# Mutations in a minibinder against a GH18 domain-containing protein

The target is a GH18 domain-containing protein from Spermatophyta.

Target sequence: MAKLSNNLFLISILGISLVFTQFCDGKKVLMEYIGATGVPVKFNTVPINQSIDFHFILSFAIDASPQGESQNGVFSPYWVPTLTQDSVAQIKSQNPNVKALASLSGWSLGDTVLRWYDPEDPDRWITNAFTSLKSIIEDYHLDGIDIDYENFPKRRRRSSPNSTFAYCIGELISLLKNQSVISVATIAPFYTTVGPYMDLYGRYAEVIDFVNYQFYTDRVRSANGYLDTFRVRSMQFGAEKLLPSYEVEGRGIQGEAFFDALRLLEKSGFSVNGVMIFSADASVGGGGDDYYYEKKSQAFLLNSTTLL

Starting minibinder: MILYYDGSTFEYDPEEKTIIYTSKDGKRYLFLKNGELFDLDVDDDEELDEEDEFLFYRLQDFAYVVKKFFEEQE

Predicted complex (target, then binder):
Amino acid sequence: MAKLSNNLFLISILGISLVFTQFCDGKKVLMEYIGATGVPVKFNTVPINQSIDFHFILSFAIDASPQGESQNGVFSPYWVPTLTQDSVAQIKSQNPNVKALASLSGWSLGDTVLRWYDPEDPDRWITNAFTSLKSIIEDYHLDGIDIDYENFPKRRRRSSPNSTFAYCIGELISLLKNQSVISVATIAPFYTTVGPYMDLYGRYAEVIDFVNYQFYTDRVRSANGYLDTFRVRSMQFGAEKLLPSYEVEGRGIQGEAFFDALRLLEKSGFSVNGVMIFSADASVGGGGDDYYYEKKSQAFLLNSTTLL
Amino acid sequence: MILYYDGSTFEYDPEEKTIIYTSKDGKRYLFLKNGELFDLDVDDDEELDEEDEFLFYRLQDFAYVVKKFFEEQE
């Protein structure tokens, strides 16, 4: 009786798991940053494997004027104009596995370096951010946000006041999720921003779905160095949500060594639950095998260990 | 308690649950058991050279490892 019931339960799980909707649960994910650099990139040129989850991360929505003046949480889209509202709707209707996120801030707007400043009124900032982001999300048919503030006031002394960053961002994400405006929230820390993002993650981990850590900033160029760094970052942000990442024609580990690193992570007991790529802009501009790393990363994820 | 490592020191205060690291060059850093790291000798707005900045963030990663170690003991 107990053995037969266990076999029927296992058959039900396998039957459910063979349906495409069941394959979407616990699927691996590709995170693709797009639109940051002025390259007239389009969604429909990016190769998408419908057997994995795929997130476009539109770069960027910004709450600063072109002159760098704070807009106190009022966000506007600054991604390249080829990423239109209709084109987001179209790529999502053609690919049921696609979600689209607005990435907040980035490094700069033109020559102006963007910086987090604690708002004088954090609750007003949150209200303004909710209102403006809800409008962007509805107009562009988006599913989520990615947090990519990359410059903070230094807090190297114990006497320095605590930042309101974690409160502002964590409450914003919570409000957007509670109102069903978004279903996905991600963060994009790198080695100089680990402090603020650990404060955020330590208080709001339950509303953060993935950590798009920028491994290409960590002075790492070998598979063994990548494993060592991944161990550190997985202690800071949890191994389940942490995604390895690649910068196309950029910093950090390059070429086939990246895939050697991914295999070494799996051999060392980590699940590779996705890959973040920065970015489609560089992948289309190379003049060679366009989107090579997007294609190979998706192929890797299809063959990686699947969590039950 | 003081540990010596290649010209640097770690000084543990068991009552405060803190560690002070002093580099070969006399630069001092405060580790808290909660994973926070502070520079004891540099103001927040002072510019660091590239290697001193890199050292700070390497020590910050080490502080988080130390935090996990203390959590496992308690």
């Amino acid at each position: 009786m107990a053995k037969l019931s266990n076999n029927l339960f296992l058959i039900s799980i396998l039957g459910i798991s063979l349906v495409f909707t069941q394959f979407c649960d616990g699927k691996k994910v590709l995170m693709e940053y797009i639109g940051a650099t002025g390259v007239p990139v389009k969604f429909n040129t990016v190769p998408i494997n419908q057997s994995i989850d795929f997130h476009f991360i539109l770069s960027f929505a910004i709450d600063a004027s072109p002159q760098g003046e704070s807009q106190n949480g009022v966000f506007s889209p600054y991604w390249v104009p080829t990423l239109t509202q209709d084109s987001v709707a179209q790529i999502k209707s053609q690919n049921p596995n696609v979600k689209a996120l607005a990435s907040l801030s980035g490094w700069s707007l033109g020559d102006t370096v963007l910086r987090w400043y604690d708002p004088e009124d954090p609750d007003r900032w949150i209200t303004n951010a909710f209102t403006s982001l809800k409008s962007i999300i509805e107009d562009y048919h988006l599913d989520g946000i990615d947090i990519d503030y990359e410059n903070f006031p230094k807090r190297r002394r114990r006497s320095s006041p605590n930042s309101t960053f974690a409160y502002c961002i964590g409450e914003l994400i919570s409000l957007l999720k509670n109102q069903s405006v978004i279903s996905v929230a991600t963060i994009a820390p790198f080695y100089t921003t680990v402090g603020p993002y650990m404060d955020l993650y330590g208080r709001y981990a339950e509303v953060i779905d993935f950590v798009n850590y920028q491994f290409y900033t960590d002075r790492v160029r070998s598979a063994n160095g990548y494993l060592d760094t991944f161990r550190v970052r997985s202690m800071q942000f949890g191994a389940e949500k942490l995604l390895p990442s690649y910068e196309v024609e950029g910093r950090g580990i390059q070429g086939e060594a990246f895939f050697d690193a991914l295999r070494l992570l799996e051999k060392s007991g980590f699940s590779v639950n996705g890959v973040m790529i920065f970015s489609a802009d560089a992948s289309v501009g190379g003049g060679g095998d366009d989107y090579y790393y997007e294609k190979k990363s998706q192929a890797f994820l299809l063959n990686s260990t699947t969590l039950l | 308690m003081i540990l010596y490592y290649d010209g640097s020191t770690f000084e543990y205060d068991p009552e405060e649950k803190t560690i002070i690291y002093t580099s070969k060059d006399g630069k001092r850093y405060l580790f808290l058991k909660n994973g926070e790291l502070f520079d004891l000798d540099v103001d927040d707005d002072e510019e660091l050279d590239e290697e001193d900045e890199f050292l700070f963030y390497r020590l910050q990663d080490f502080a988080y490892v130390v935090k996990k170690f203390f959590e496992e003991q308690e």

All structures and binding effects described here are predicted by computation, and none is measured.

1. Mutating binder Met1 to Arg, Phe54 to Tyr and Tyr64 to Arg reduces predicted binding. In the starting design, which remains the baseline, helix residues Phe54 and Tyr64 rest against target Arg219 and target Met198, Met235 and Gln236, respectively, while Met1 makes no lasting contact. The candidate cannot be placed reliably on the target, and no single mutation can be blamed.

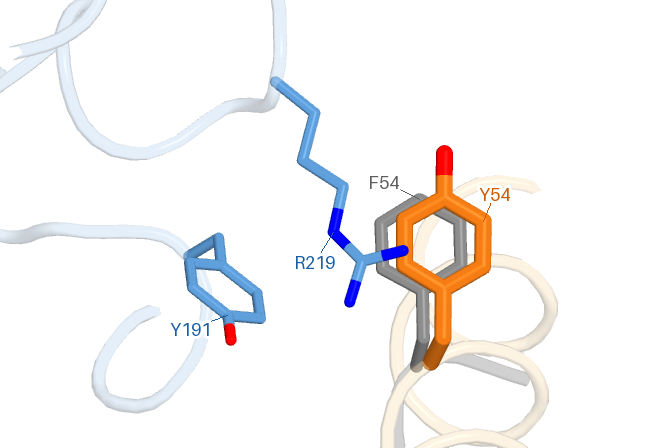
Phe54 to Tyr is overlaid on the baseline pose near target Tyr191 and Arg219, with the old side chain gray, the new one orange and target residues blue. In every panel, a dashed line is a polar contact in that particular model; only those that persist from model to model count as bonds in the text.

2. With Val42 to Asp and Tyr64 to Arg, predicted affinity falls. Loop residue Val42 only grazes target Arg156 and Arg157, whereas Tyr64 covers the methionine patch and hydrogen-bonds to the target Met235 backbone. A charge may suit that patch less well than a ring, but the candidate's pose is too uncertain to tell.

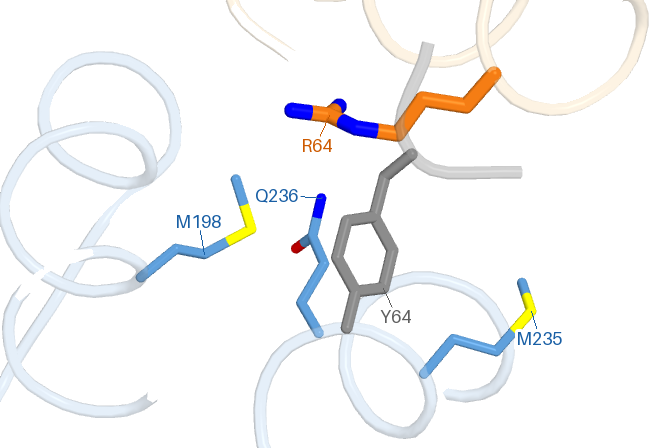
Tyr64 to Arg is overlaid on the baseline pose beside target Met198, Met235 and Gln236.

3. Tyr57 to Asp alone gives a poorer predicted binder. The tyrosine extends from the binder helix onto target Tyr191 and Thr192. No dependable pose emerges for the aspartate, whose charge is plausibly costly against these uncharged side chains.

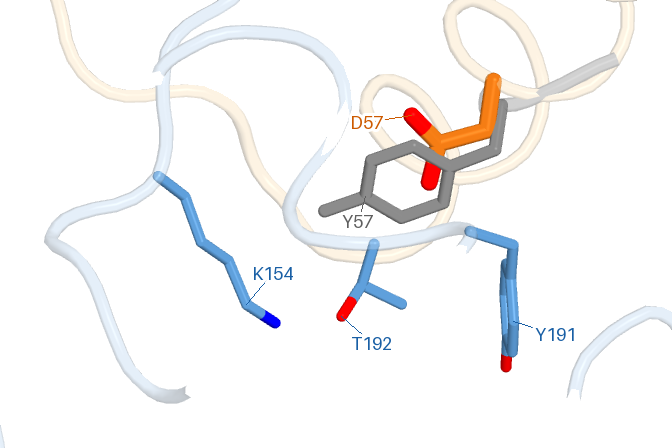
Tyr57 to Asp is shown with target Lys154, Tyr191 and Thr192.

4. Phe38 to Glu with Asp43 to Glu leaves predicted binding essentially unchanged. Strand residue Phe38 lies along target Arg156, Arg157 and Arg158, but in the shifted pose Glu38 only brushes Arg157. Glu43 loses the aspartate's salt bridge to target Arg157. New packing of binder Lys68 on target Met235 may partly compensate.

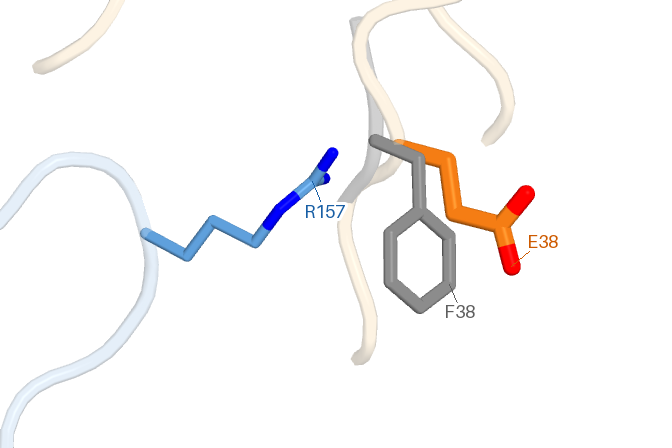
Phe38 to Glu appears near target Arg157, with the old binder superposed on the new pose.

5. Val42 to Glu has little effect on predicted affinity. The glutamate, like the valine, scarcely reaches target Arg157, so the added charge forms no salt bridge. Binder Asp43 loses its bridge to that arginine, while Lys68 gains contact with target Met235.

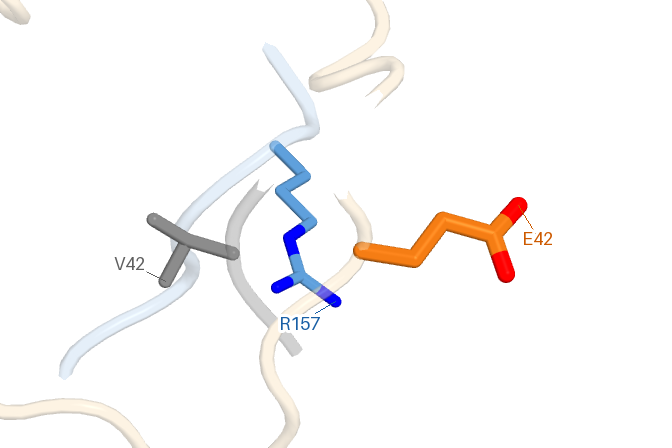
Val42 to Glu appears near target Arg157, with the old binder superposed on the new pose.

6. Combining Leu32 to Asp, Phe56 to Val and Tyr64 to Arg leaves predicted binding about the same. The pose shifts, Val56 loses the phenylalanine's contact with target Arg156, and Arg64 retains only target Met198. Strand residue Asp32 gains a salt bridge to target Arg155, which may explain why Arg64 is tolerated here, unlike in candidates 1 and 2.

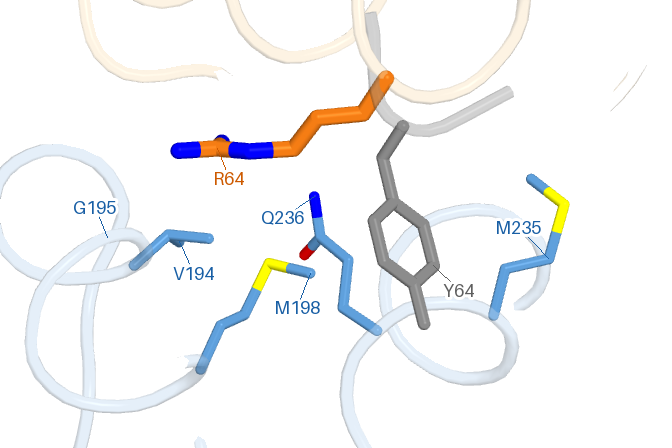
Tyr64 to Arg is shown with target Val194, Gly195, Met198, Met235 and Gln236.

7. After Val42 to Asp, Tyr57 to Ser and Tyr64 to Phe, predicted affinity holds roughly steady. In a shifted pose, Asp42 pairs with target Arg158, Ser57 still meets target Tyr191, and Phe64 preserves the tyrosine's packing without its hydrogen bond. The ring at binder position 57 thus seems dispensable in this combination.

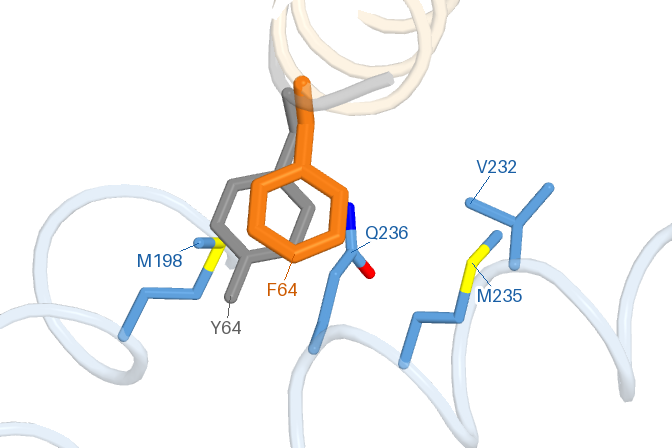
Tyr64 to Phe is shown with target Met198, Val232, Met235 and Gln236.

8. The helix mutations Glu50 to Ala, Glu53 to Gln and Tyr57 to Thr decrease predicted affinity. They remove the charges that pair with target Arg219 and Lys154, along with the ring against target Tyr191 and Thr192. Weaker attraction to this basic surface is a plausible cause, but the pose is unresolved and the effects cannot be separated.

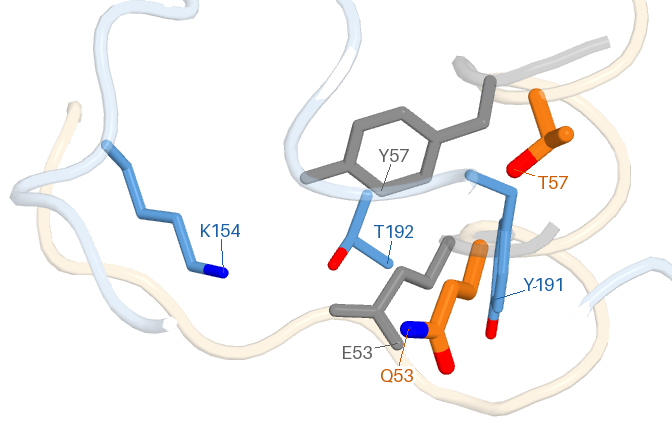
Tyr57 to Thr and Glu53 to Gln are overlaid on the baseline pose near target Lys154, Tyr191 and Thr192.

9. Phe38 to Trp with Leu48 to Gln gives a comparable predicted binder, so the starting design is still the baseline. Although the pose moves, Trp38 lies against target Arg157 and Arg158, and Gln48 keeps the leucine's contact with target Arg156. Both replacements appear to do much the same job as the originals.

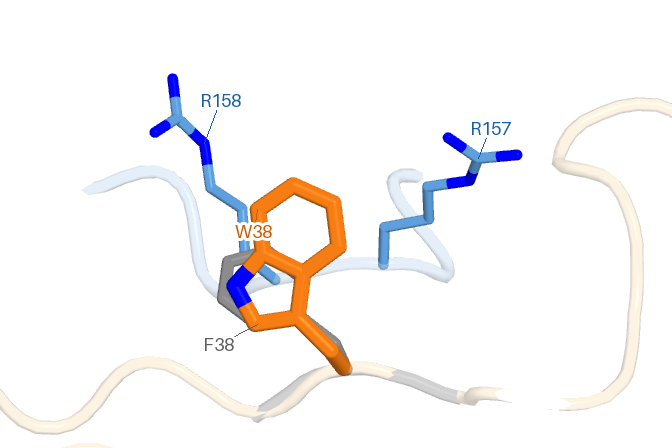
Phe38 to Trp appears beside target Arg157 and Arg158, with the old binder superposed on the new pose.

10. With Lys67 to Leu, predicted affinity rises sharply, and this candidate becomes the baseline. Neither side chain at this helix position makes sustained contact with the target. Elsewhere, binder Phe38 gains target Arg155 and binder Asp45 gains target Lys154 and Arg155, while Asp43 and Asp44 lose contacts with that same loop. The effect is presumably indirect, and the contacts do not explain its size.

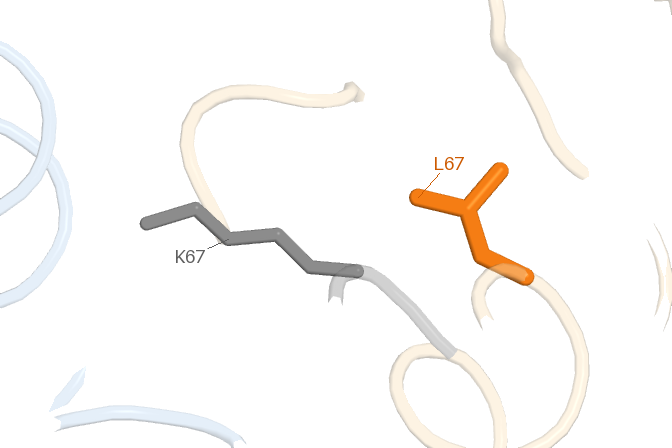
Lys67 to Leu is shown with the old binder superposed on the new pose and no target residue near enough to draw.

11. Tyr29 to Asp with Glu53 to Ser improves predicted binding, and both join Leu67 in the baseline. Strand position 29 gives up its contact with target Met1, and Ser53 trades the salt bridge to target Lys154 for glancing contact with target Tyr191 and Thr192. A shift in pose brings binder Phe31 onto target Arg158, which may help, since the local losses do not account for the gain.

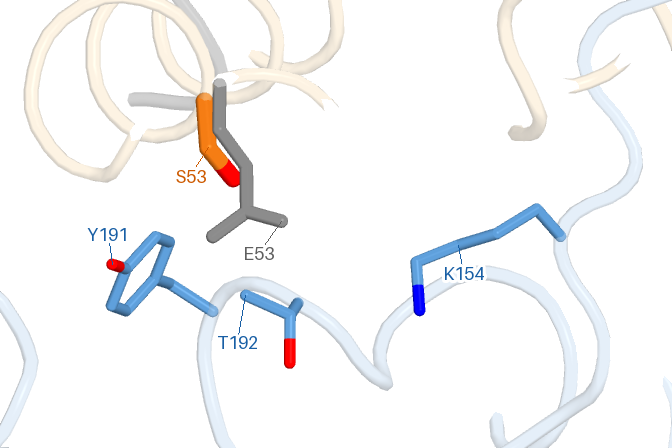
Glu53 to Ser is shown with target Lys154, Tyr191 and Thr192.

12. Returning Ser53 to Glu while mutating Arg58 to Lys leaves predicted binding essentially unchanged, and neither is kept. Glu53 recovers the bridge to target Lys154 and lies against target Thr192. However, binder Lys58 now sits near target Arg233 and binder Asp61 near target Asp218, and repulsion between these like charges may cancel any benefit.

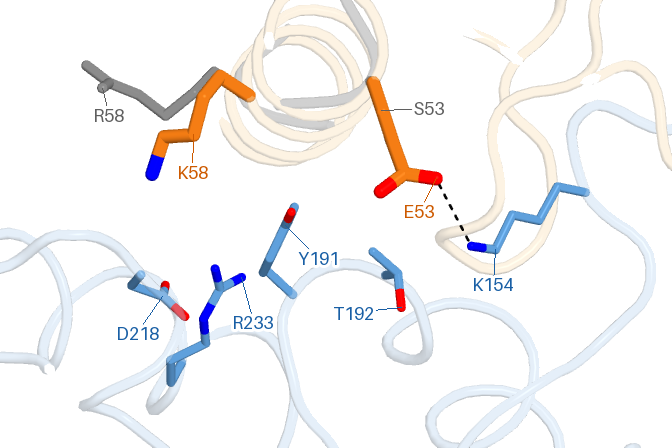
Ser53 to Glu and Arg58 to Lys are shown with target Lys154, Tyr191, Thr192, Asp218 and Arg233.

13. Leu30 to Phe, Val42 to Thr and Ser53 to Glu together increase predicted affinity, and all enter the baseline. Glu53 again engages target Lys154 and Thr192. Phe30, like the leucine, makes no persistent contact, and Thr42 meets target Arg156 more loosely than the valine. Binder Asp44 and Asp45 gain salt bridges to target Arg156 and Arg157, respectively. Better charge pairing is a likely contributor, though no mutation can be credited alone.

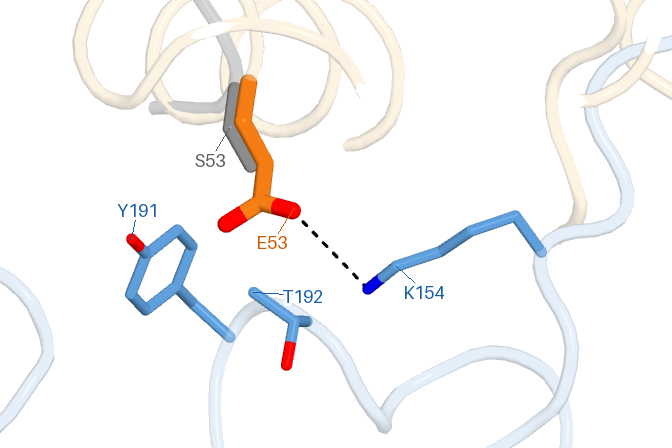
Ser53 to Glu is shown with target Lys154, Tyr191 and Thr192.

14. With Thr42 to Met, Asp44 to Tyr and Asp45 to Tyr, predicted affinity falls steeply. Besides its salt bridge, the baseline's Asp45 hydrogen-bonds to target Ser160 and the backbone of target Arg156 and Arg157. In the altered pose, Tyr45 keeps only packing against target Lys154, while Met42 and Tyr44 hold no stable contact. Bulky, neutral rings probably cannot replace the carboxylates in this polar network.

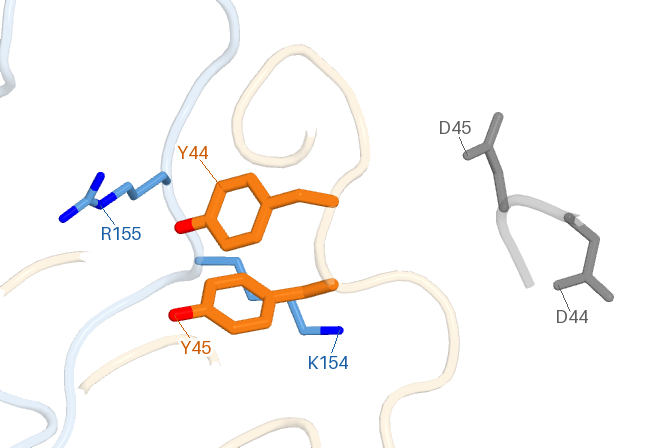
Asp45 to Tyr and Asp44 to Tyr appear near target Lys154 and Arg155, with the old binder superposed on the new pose.

15. Glu46 to Leu reduces predicted binding. The backbone of Glu46 hydrogen-bonds to target Arg156, whereas Leu46 merely skims target Lys154. Binder Asp39, Asp44 and Asp45 also lose polar contacts with Arg156, suggesting that the glutamate helps arrange the acidic loop around that arginine.

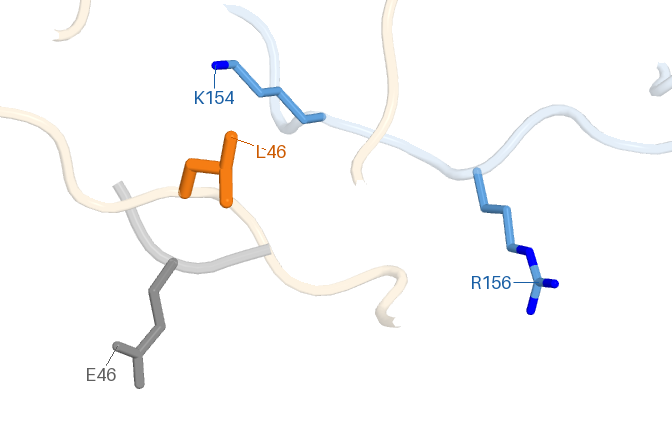
Glu46 to Leu is shown with target Lys154 and Arg156.

The best design overall is candidate 13, a far better predicted binder than the start, with a confidently modelled interface. It carries Tyr29 to Asp, Leu30 to Phe, Val42 to Thr and Lys67 to Leu, with the original Glu53 restored.

Final minibinder: MILYYDGSTFEYDPEEKTIIYTSKDGKRDFFLKNGELFDLDTDDDEELDEEDEFLFYRLQDFAYVVLKFFEEQE

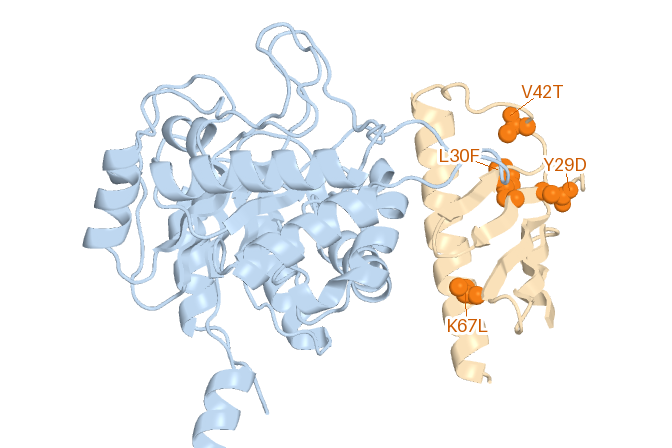
The final complex is shown with the target pale blue, the binder pale orange and side chains that differ from the start as orange spheres.

The predictions favor an acidic binder surface against the target's basic loop, Lys154 to Arg158. Binder Glu36, Asp39, Asp44, Asp45 and Glu46 supply salt bridges or hydrogen bonds, with Phe31 and Phe38 adding aromatic packing. On the binder helix, Glu50 and Glu51 pair with target Arg219, Glu53 with target Lys154 and Asp61 with target Arg233, although the Glu53 bridge is not essential. Aromatic residues suit binder position 57, against target Tyr191 and Thr192, and position 64, against target Met198 and Met235. Ser57 and Arg64 are each tolerated in one combination only. Leucine is strongly favored over lysine at position 67, despite lacking steady target contact. The predictions argue against aspartate at 57, against removing Glu50, Glu53 and Tyr57 together, and against bulky neutral replacements for the acids at binder positions 44 to 46.